# Side-chain changes in a nanobody against an ascorbate-specific EIIA protein

The starting design is a 118-residue nanobody modelled against the ascorbate-specific PTS system EIIA component from Lactobacillaceae.

Target sequence: MSDTLEITPQEIQLNATASNWEDAIKVASKPLVDSNRITDAYVNNMIESVKKLGPYIVIAPGLALGHARPSEAVKETSFAITTFQNGIKFGNKDNDPVDLVVILASTSDTAHLSLLQKIVTFLNDSKNLDTLRGATTHADAVLIANKINGGNQHESS

Starting design: EVQLVESGGGLVQPGGSLRLSCAASGYFSILMPVGWYRQAPGKGREFVAAIYGPSVTKYADSVKGRFTISRDNSKNTVYLQMNSLRAEDTAVYYCAASPYFDSRFDYWGQGTQVTVSS

Predicted structure:
């Protein structure tokens, strides 16, 4: 996995809306579908996994990590971040409602582990979560992207 | 890389209790699905319990009400509290983890022996 995997403001969507959890996954995936990093098949894989196994991807209060195993539906390892104006019910009694969906797409298991570590490191800091949830503007999205990209080095002081 | 190390196995009388621990190295162990499987001599590996995220749990019918899976995020550790143990619970118990939220587990520990015998 490249140490330089980065996000741009184009993969950050702030104050989005969705009608339900399936729609939330589709909305959250749109930057990656539109940039041809994943196909609609990957989006469907994520939705079908939630239908089959339940809302286990809701891993913390308000936070879902949408992902599926690597397949040919993933063209490039990538991720996207979306905040939602209102809470969305995924059916997870402990962590609903969801206002933050991160989509992870990986071309290999090794790439997935690296990407997951990057995202978890960023989101495990409550200041980063507060910043993301309070963000409303493109300038906010730029700051968030820089923080994610800078924090992924681990060697930066 | 994810590495898993089980501990807490041993010899116990029927009706007794043991707590197994699965210590994970690596960032993903706190948020990853973690499961317990067991394998008795001459038998296949059997699902026991799993935890998804902070609190969503799943149990095999044979252990419901007797076993409890939990996790301590501060220690990167998942526990299996085993109460009311029976002879048929005798097995090597394996911890398993996956970075994906499906029913497949990619990383496996070496196992810890649990023996229930009078």
């Amino acid at each position: 996995m490249s140490d330089t995997l980065e996000i741009t403001p184009q993969e950050i969507q702030l104050n989005a809306t969705a009608s339900n959890w399936e729609d939330a996954i589709k909305v959250a995936s749109k930057p990656l579908v539109d940039s041809n990093r994943i196909t609609d098949a990957y989006v469907n894989n994520m939705i079908e996994s939630v239908k089959k196994l339940g809302p286990y991807i809701v891993i913390a209060p308000g936070l879902a990590l949408g992902h599926a195993r690597p397949s040919e539906a993933v063209k490039e390892t990538s991720f996207a971040i979306t905040t939602f104006q209102n809470g969305i019910k995924f059916g997870n009694k402990d962590n609903d409602p969801v206002d933050l969906v991160v989509i992870l797409a990986s071309t290999s298991d090794t790439a997935h582990l690296s990407l997951l570590q990057k995202i978890v490191t960023f989101l495990n800091d409550s200041k980063n979560l507060d910043t993301l949830r309070g963000a409303t503007t493109h300038a906010d999205a730029v700051l968030i992207a820089n923080k994610i990209n800078g924090g992924n080095q681990h060697e930066s002081s | 890389e994810v590495q898993l190390v089980e501990s807490g196995g041993g010899l116990v009388q029927p009706g007794g209790s043991l707590r197994l621990s699965c210590a994970a190295s690596g960032y993903f162990s706190i948020l990853m699905p973690v499961g317990w499987y067991r394998q008795a001599p001459g038998k296949g590996r059997e699902f026991v319990a799993a935890i998804y995220g902070p609190s969503v749990t799943k149990y095999a019918d044979s252990v419901k009400g007797r076993f409890t899976i939990s996790r301590d995020n501060s220690k990167n550790t998942v526990y299996l509290q085993m109460n009311s143990l029976r002879a048929e619970d005798t097995a090597v118990y394996y911890c398993a983890a996956s970075p994906y939220f499906d029913s497949r587990f990619d990383y496996w520990g070496q196992g810890t022996q649990v023996t229930v015998s009078s």

All structures and binding effects described here are computed, not measured. Numbering is sequential along each chain and follows no antibody scheme.

In the binder's CDR3, Y100 lies against target H67 to P70, F101 rests on a largely hydrophobic patch around target Y56, and D102 and D106 form salt bridges with target R69. CDR2 meets target Y56 and D94, while CDR1 lies along the target helix bearing L113 and L116. Each trial modifies the best design so far, called the parent sequence, and is compared with it.

## The aromatic contacts and their neighbours

Trial 1 is P54→E + Y100→L. Binder P54 grazes target I59 and N95, while Y100 contacts target H67 to P70 and H112 and hydrogen-bonds to D109. The predicted effect is weaker binding. No reliable pose emerges, so loss of the ring's broad contact is only a possible cause.

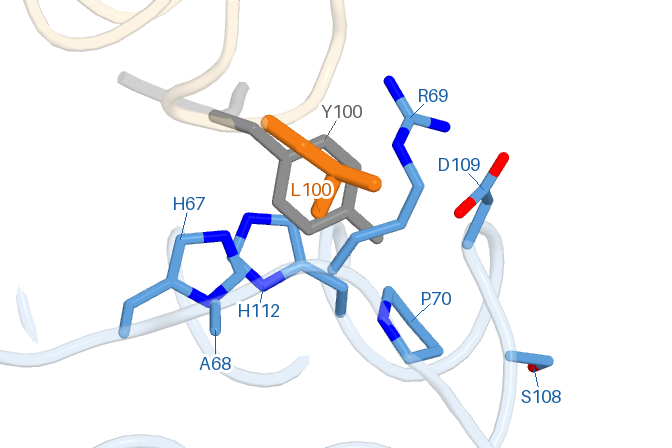
Y100→L beside target H67, R69, D109 and H112, with the old side chain gray, the new one orange and target residues blue. Only one of the repeated predictions is pictured each time, with dashes for its possible hydrogen bonds; the text goes by what most predictions agree on, which may be fewer bonds.

Trial 2 is V56→Y + S103→Y. Binder V56 rests on target Y56, and S103 brushes target L53. This variant is predicted to bind about as well as the parent sequence, which is retained. The tyrosine at binder position 56 covers target L53 to Y56 and hydrogen-bonds to the L53 backbone, while Y103 meets target K52 and L53. Added contact alone is apparently insufficient.

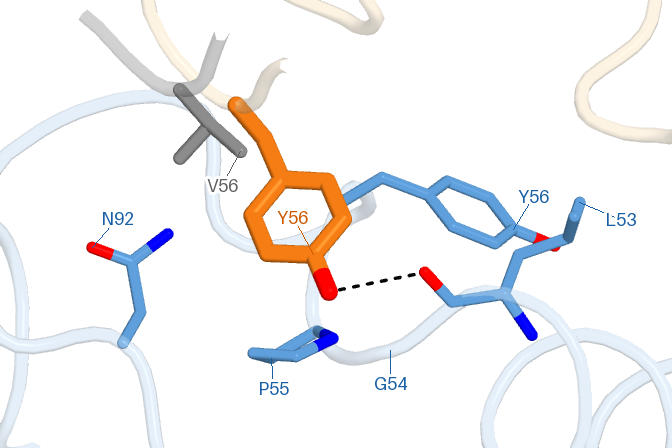
V56→Y beside target L53, G54, P55 and Y56.

Trial 3 is Y52→K + F101→E. Both original rings touch target Y56, and F101 also contacts target I57, I59 and H67. The model indicates a weaker interface. It gives no dependable pose, but charged groups plausibly suit this hydrophobic patch poorly.

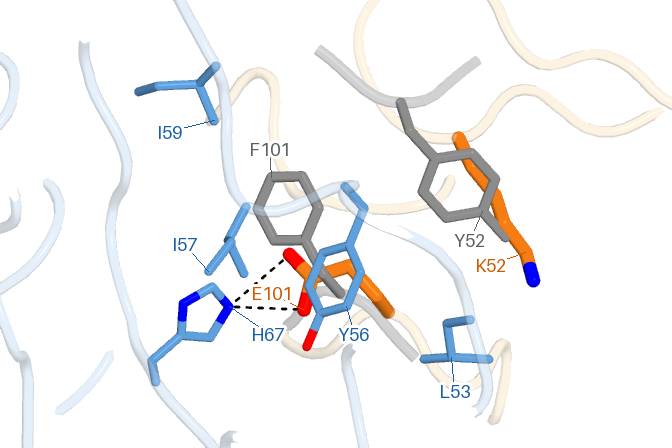
Y52→K + F101→E beside target Y56, I57, I59 and H67.

Trial 4 is F28→I + R104→G. Binder F28 lies on target L113, L116 and Q117, and R104 sits against the similarly charged target R69. The pair is expected to leave binding about as it is, and is not kept. I28 only skims target Q117, and G104 only skims target R69, suggesting that neither original side chain is essential.

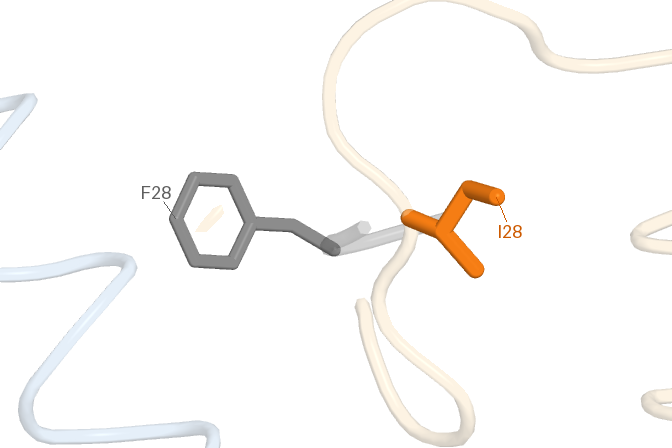
F28→I with the old binder laid onto the new pose and no target residue close enough to draw.

Trial 5 is F101→G + S103→D. Besides its ring contacts, binder F101 makes backbone hydrogen bonds to target S49 and H67, whereas S103 hardly reaches target L53. With both changes applied, predicted binding is enhanced, and this becomes the parent sequence. D103 forms a salt bridge with target K52, and the G101 backbone bonds to target Y56. The charge pair and a more flexible loop may outweigh the lost ring, though their contributions cannot be separated.

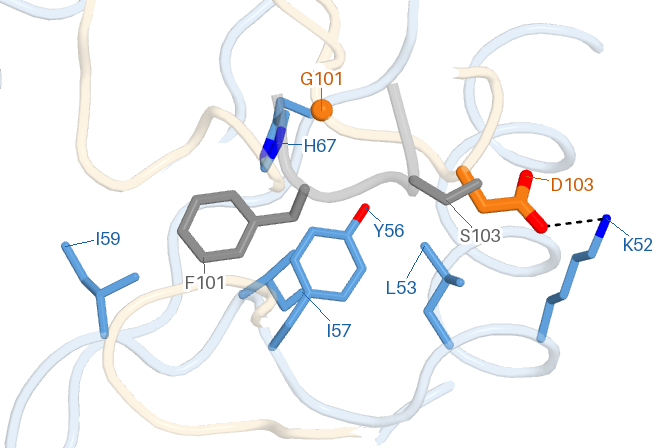
F101→G + S103→D beside target K52, L53, Y56 and H67.

## CDR3 at target R69 and K52

Trial 6 is Y100→F + R104→K. Binder Y100 now touches target R69 and P70 and hydrogen-bonds to D109, while R104 lies against target R69. The likely result, by computation, is little difference in binding, so the parent sequence stands. F100 loses the hydrogen bond but contacts target R69, D109, H112 and L113, and K104 keeps a backbone bond to target R69. The hydroxyl appears dispensable.

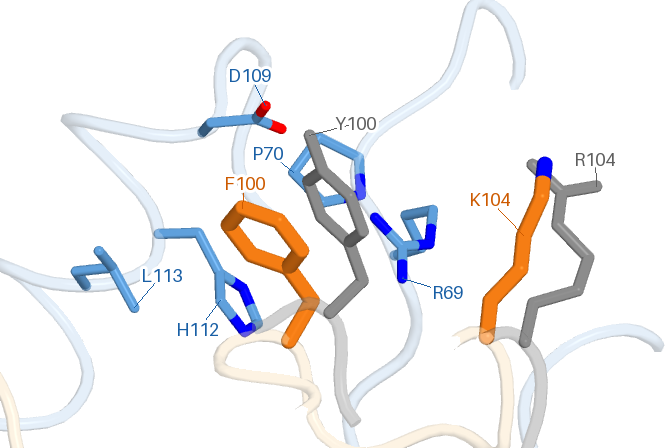
Y100→F + R104→K beside target R69, D109, H112 and L113.

Trial 7 is S98→D + D103→W. Binder S98 lies at the fringe of target R69, and D103 pairs with target K52. This variant is predicted to bind far worse. W103 touches only target L53, D98 forms no salt bridge, and binder S55 and G101 lose their hydrogen bonds. Losing the charge pair with K52 probably contributes.

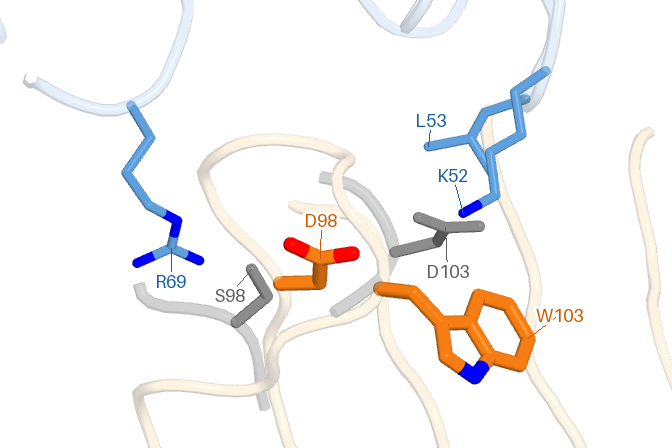
S98→D + D103→W beside target K52, L53 and R69.

## CDR2 around target Y56

Trial 8 is L31→M + G53→L. Binder L31 contacts target L65, H67 and L116, and binder G53 grazes target Y56. The modelled interface weakens. M31 reaches target I59, L65, L116 and V120, but the new leucine gains nothing, and binder Y52 and V56 lose contact with target Y56. Extra bulk may displace CDR2.

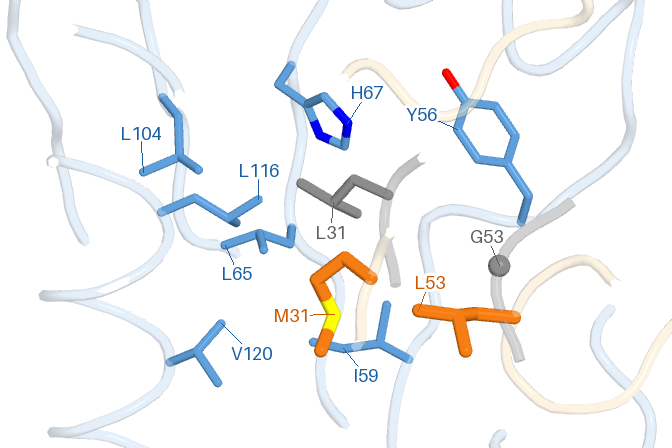
L31→M + G53→L beside target Y56, I59, L65 and L116.

Trial 9 is Y52→V + P54→I. Binder Y52 rests on target L53 and Y56, and P54 on target I59. These changes are expected to weaken binding greatly. Both new residues make only marginal contact, and binder L31, V56 and K58 lose contacts too. The ring and the rigid proline may together hold CDR2 in place.

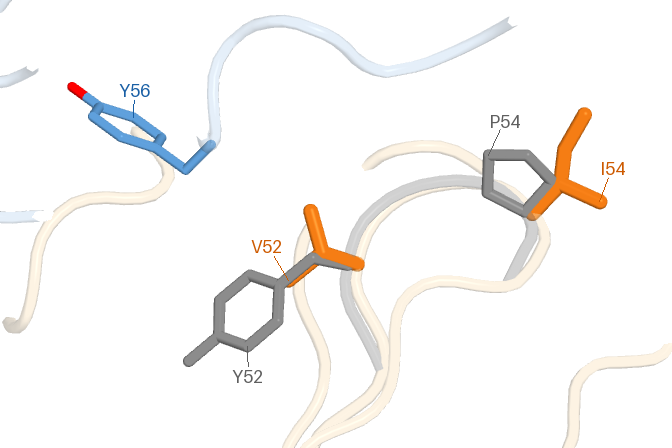
Y52→V + P54→I beside target Y56, with the old binder laid onto the new pose.

Trial 10 is V56→Q + R104→D. Binder V56 contacts target Y56, and R104 contacts target R69. With this pair applied, computed binding is sharply reduced. Q56 only brushes the target, and D104 keeps the backbone bond to target R69 without forming a salt bridge. Lost hydrophobic contact may be responsible, as may another acid in an already acidic loop.

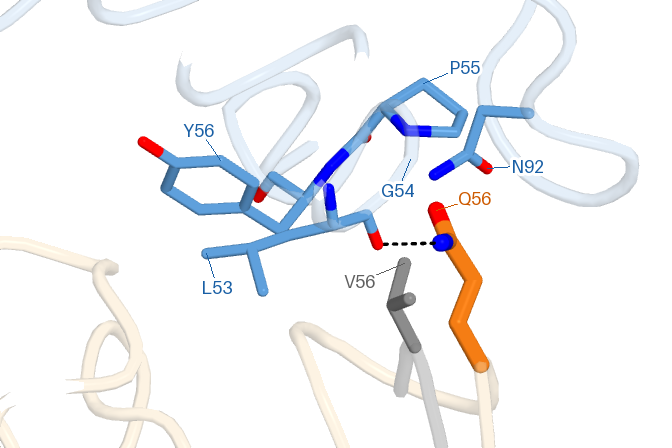
V56→Q beside target L53, P55, Y56 and N92.

## The surface near target D109 and the flanking loops

Trial 11 is S98→I + Y100→F. Binder S98 scarcely meets target R69, while Y100 contacts target R69, P70 and D109. The prediction is weaker binding. I98 remains peripheral, and F100 keeps the ring contacts without the hydrogen bond. Since F100 is tolerated in trial 6, I98 is the likelier cause, although its contacts do not show why.

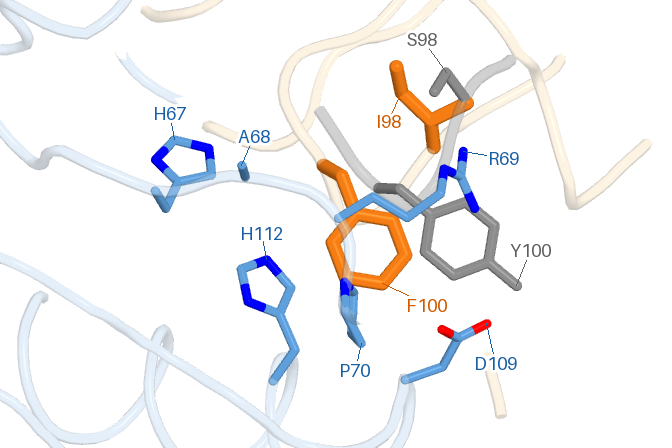
S98→I + Y100→F beside target R69, P70, D109 and H112.

Trial 12 is Y52→V + Y100→L. Binder Y52 lies on target L53 and Y56, and Y100 on target R69, P70 and D109. This variant is modelled to bind far worse. No reliable pose is found, consistent with smaller aliphatic groups failing to replace one or both rings.

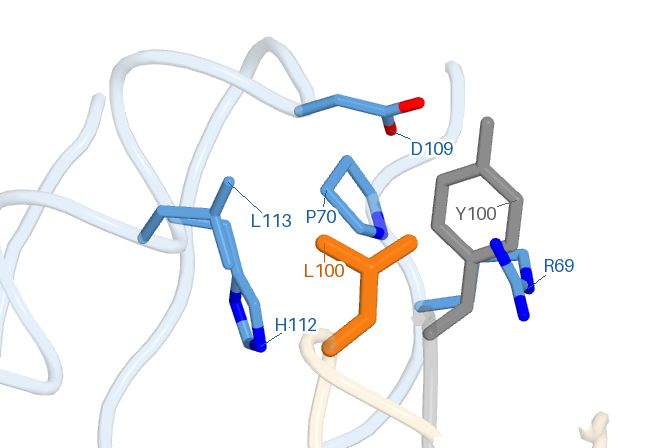
Y100→L beside target R69, P70, D109 and H112.

Trial 13 is K58→Y + P99→Y. Binder K58 touches target L53, and P99 now only grazes target H112. The model indicates a stronger interface, and both changes enter the parent sequence. Y58 adds a hydrogen bond to the target L53 backbone, Y99 lies on target D109 and L113, and binder S98 regains a hydrogen bond to target R69. Either ring may help by covering underused surface.

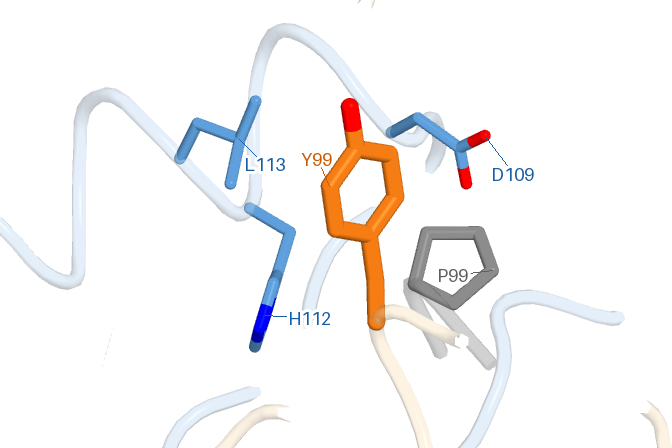
P99→Y beside target D109, H112 and L113.

Trial 14 is Y27→P + V56→I. Binder Y27 contacts target L113 and L116, and V56 contacts target P55 and Y56. The pair is expected to improve binding and is carried forward. P27 touches only target L113, and I56 keeps the valine's partners, so the contacts do not explain the gain. A stiffer CDR1 or a snugger hydrophobic fit is possible.

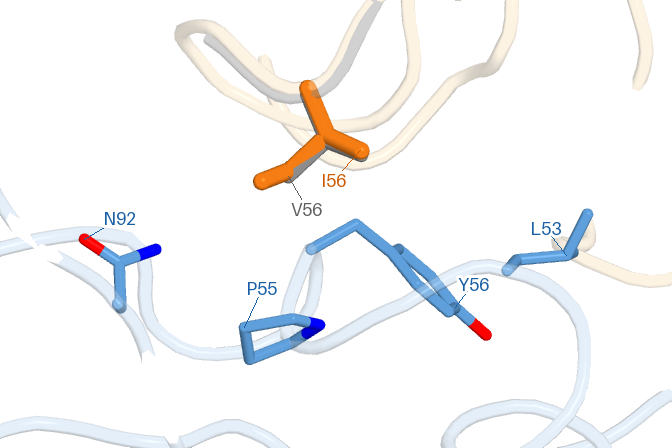
V56→I beside target L53, P55, Y56 and N92.

Trial 15 is Y100→V + D106→A. Binder Y100 spans target A68 to P70, D109 and H112, and D106 forms a salt bridge with target R69. With these changes applied, predicted binding is greatly reduced. There is no dependable pose, perhaps because the ring and a charge partner of R69 disappear together.

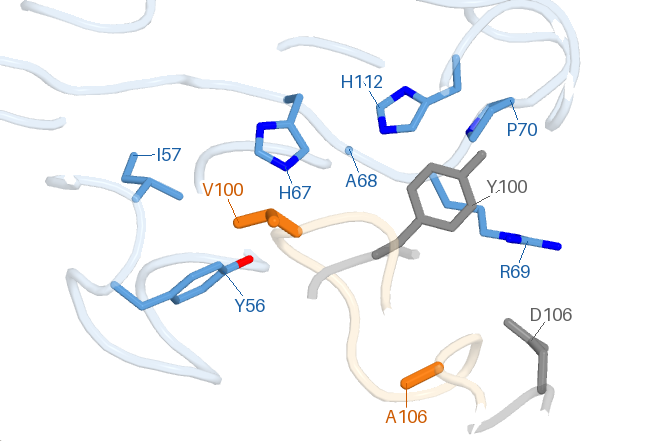
Y100→V + D106→A beside target H67, A68, R69, P70 and H112.

## The interface as a whole

The best design comes from trial 14 and is predicted to bind far better than the start, with a confidently modelled interface. It carries Y27→P + V56→I + K58→Y + P99→Y + F101→G + S103→D.

Final design: EVQLVESGGGLVQPGGSLRLSCAASGPFSILMPVGWYRQAPGKGREFVAAIYGPSITYYADSVKGRFTISRDNSKNTVYLQMNSLRAEDTAVYYCAASYYGDDRFDYWGQGTQVTVSS

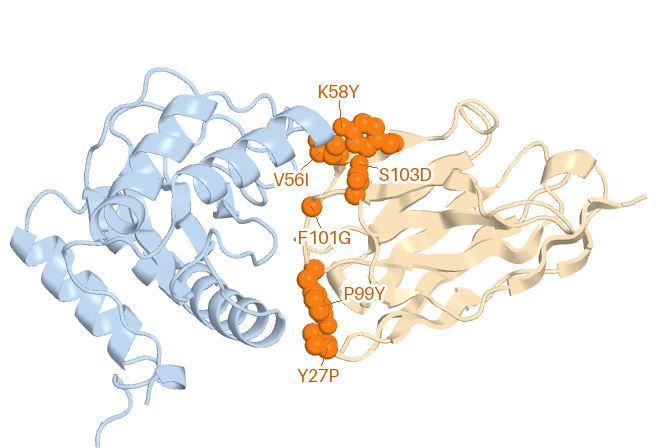
The final complex, with the target pale blue, the binder pale orange and side chains that differ from the start as orange spheres.

Because changes come in pairs, preferences at single positions are inferences. In CDR3, the predictions favor an aromatic ring at binder position 100 between target R69 and H112, tyrosine at 99 against target L113, and glycine at 101 together with an aspartate at 103 facing target K52. Binder D102 and D106 remain paired with target R69. In CDR2, they favor tyrosines at 52 and 58 and a hydrophobic residue such as isoleucine at 56, covering target L53 to Y56. In CDR1, the favored design sets P27 and L31 against target leucines.

The predictions disfavor variants with aliphatic residues at binder position 100, no ring at 52, extra bulk at 53, glutamine at 56, or replacements for P54, S98 or D103. A further acid near target R69, at binder position 98 or 104, forms no salt bridge and accompanies much weaker predicted binding.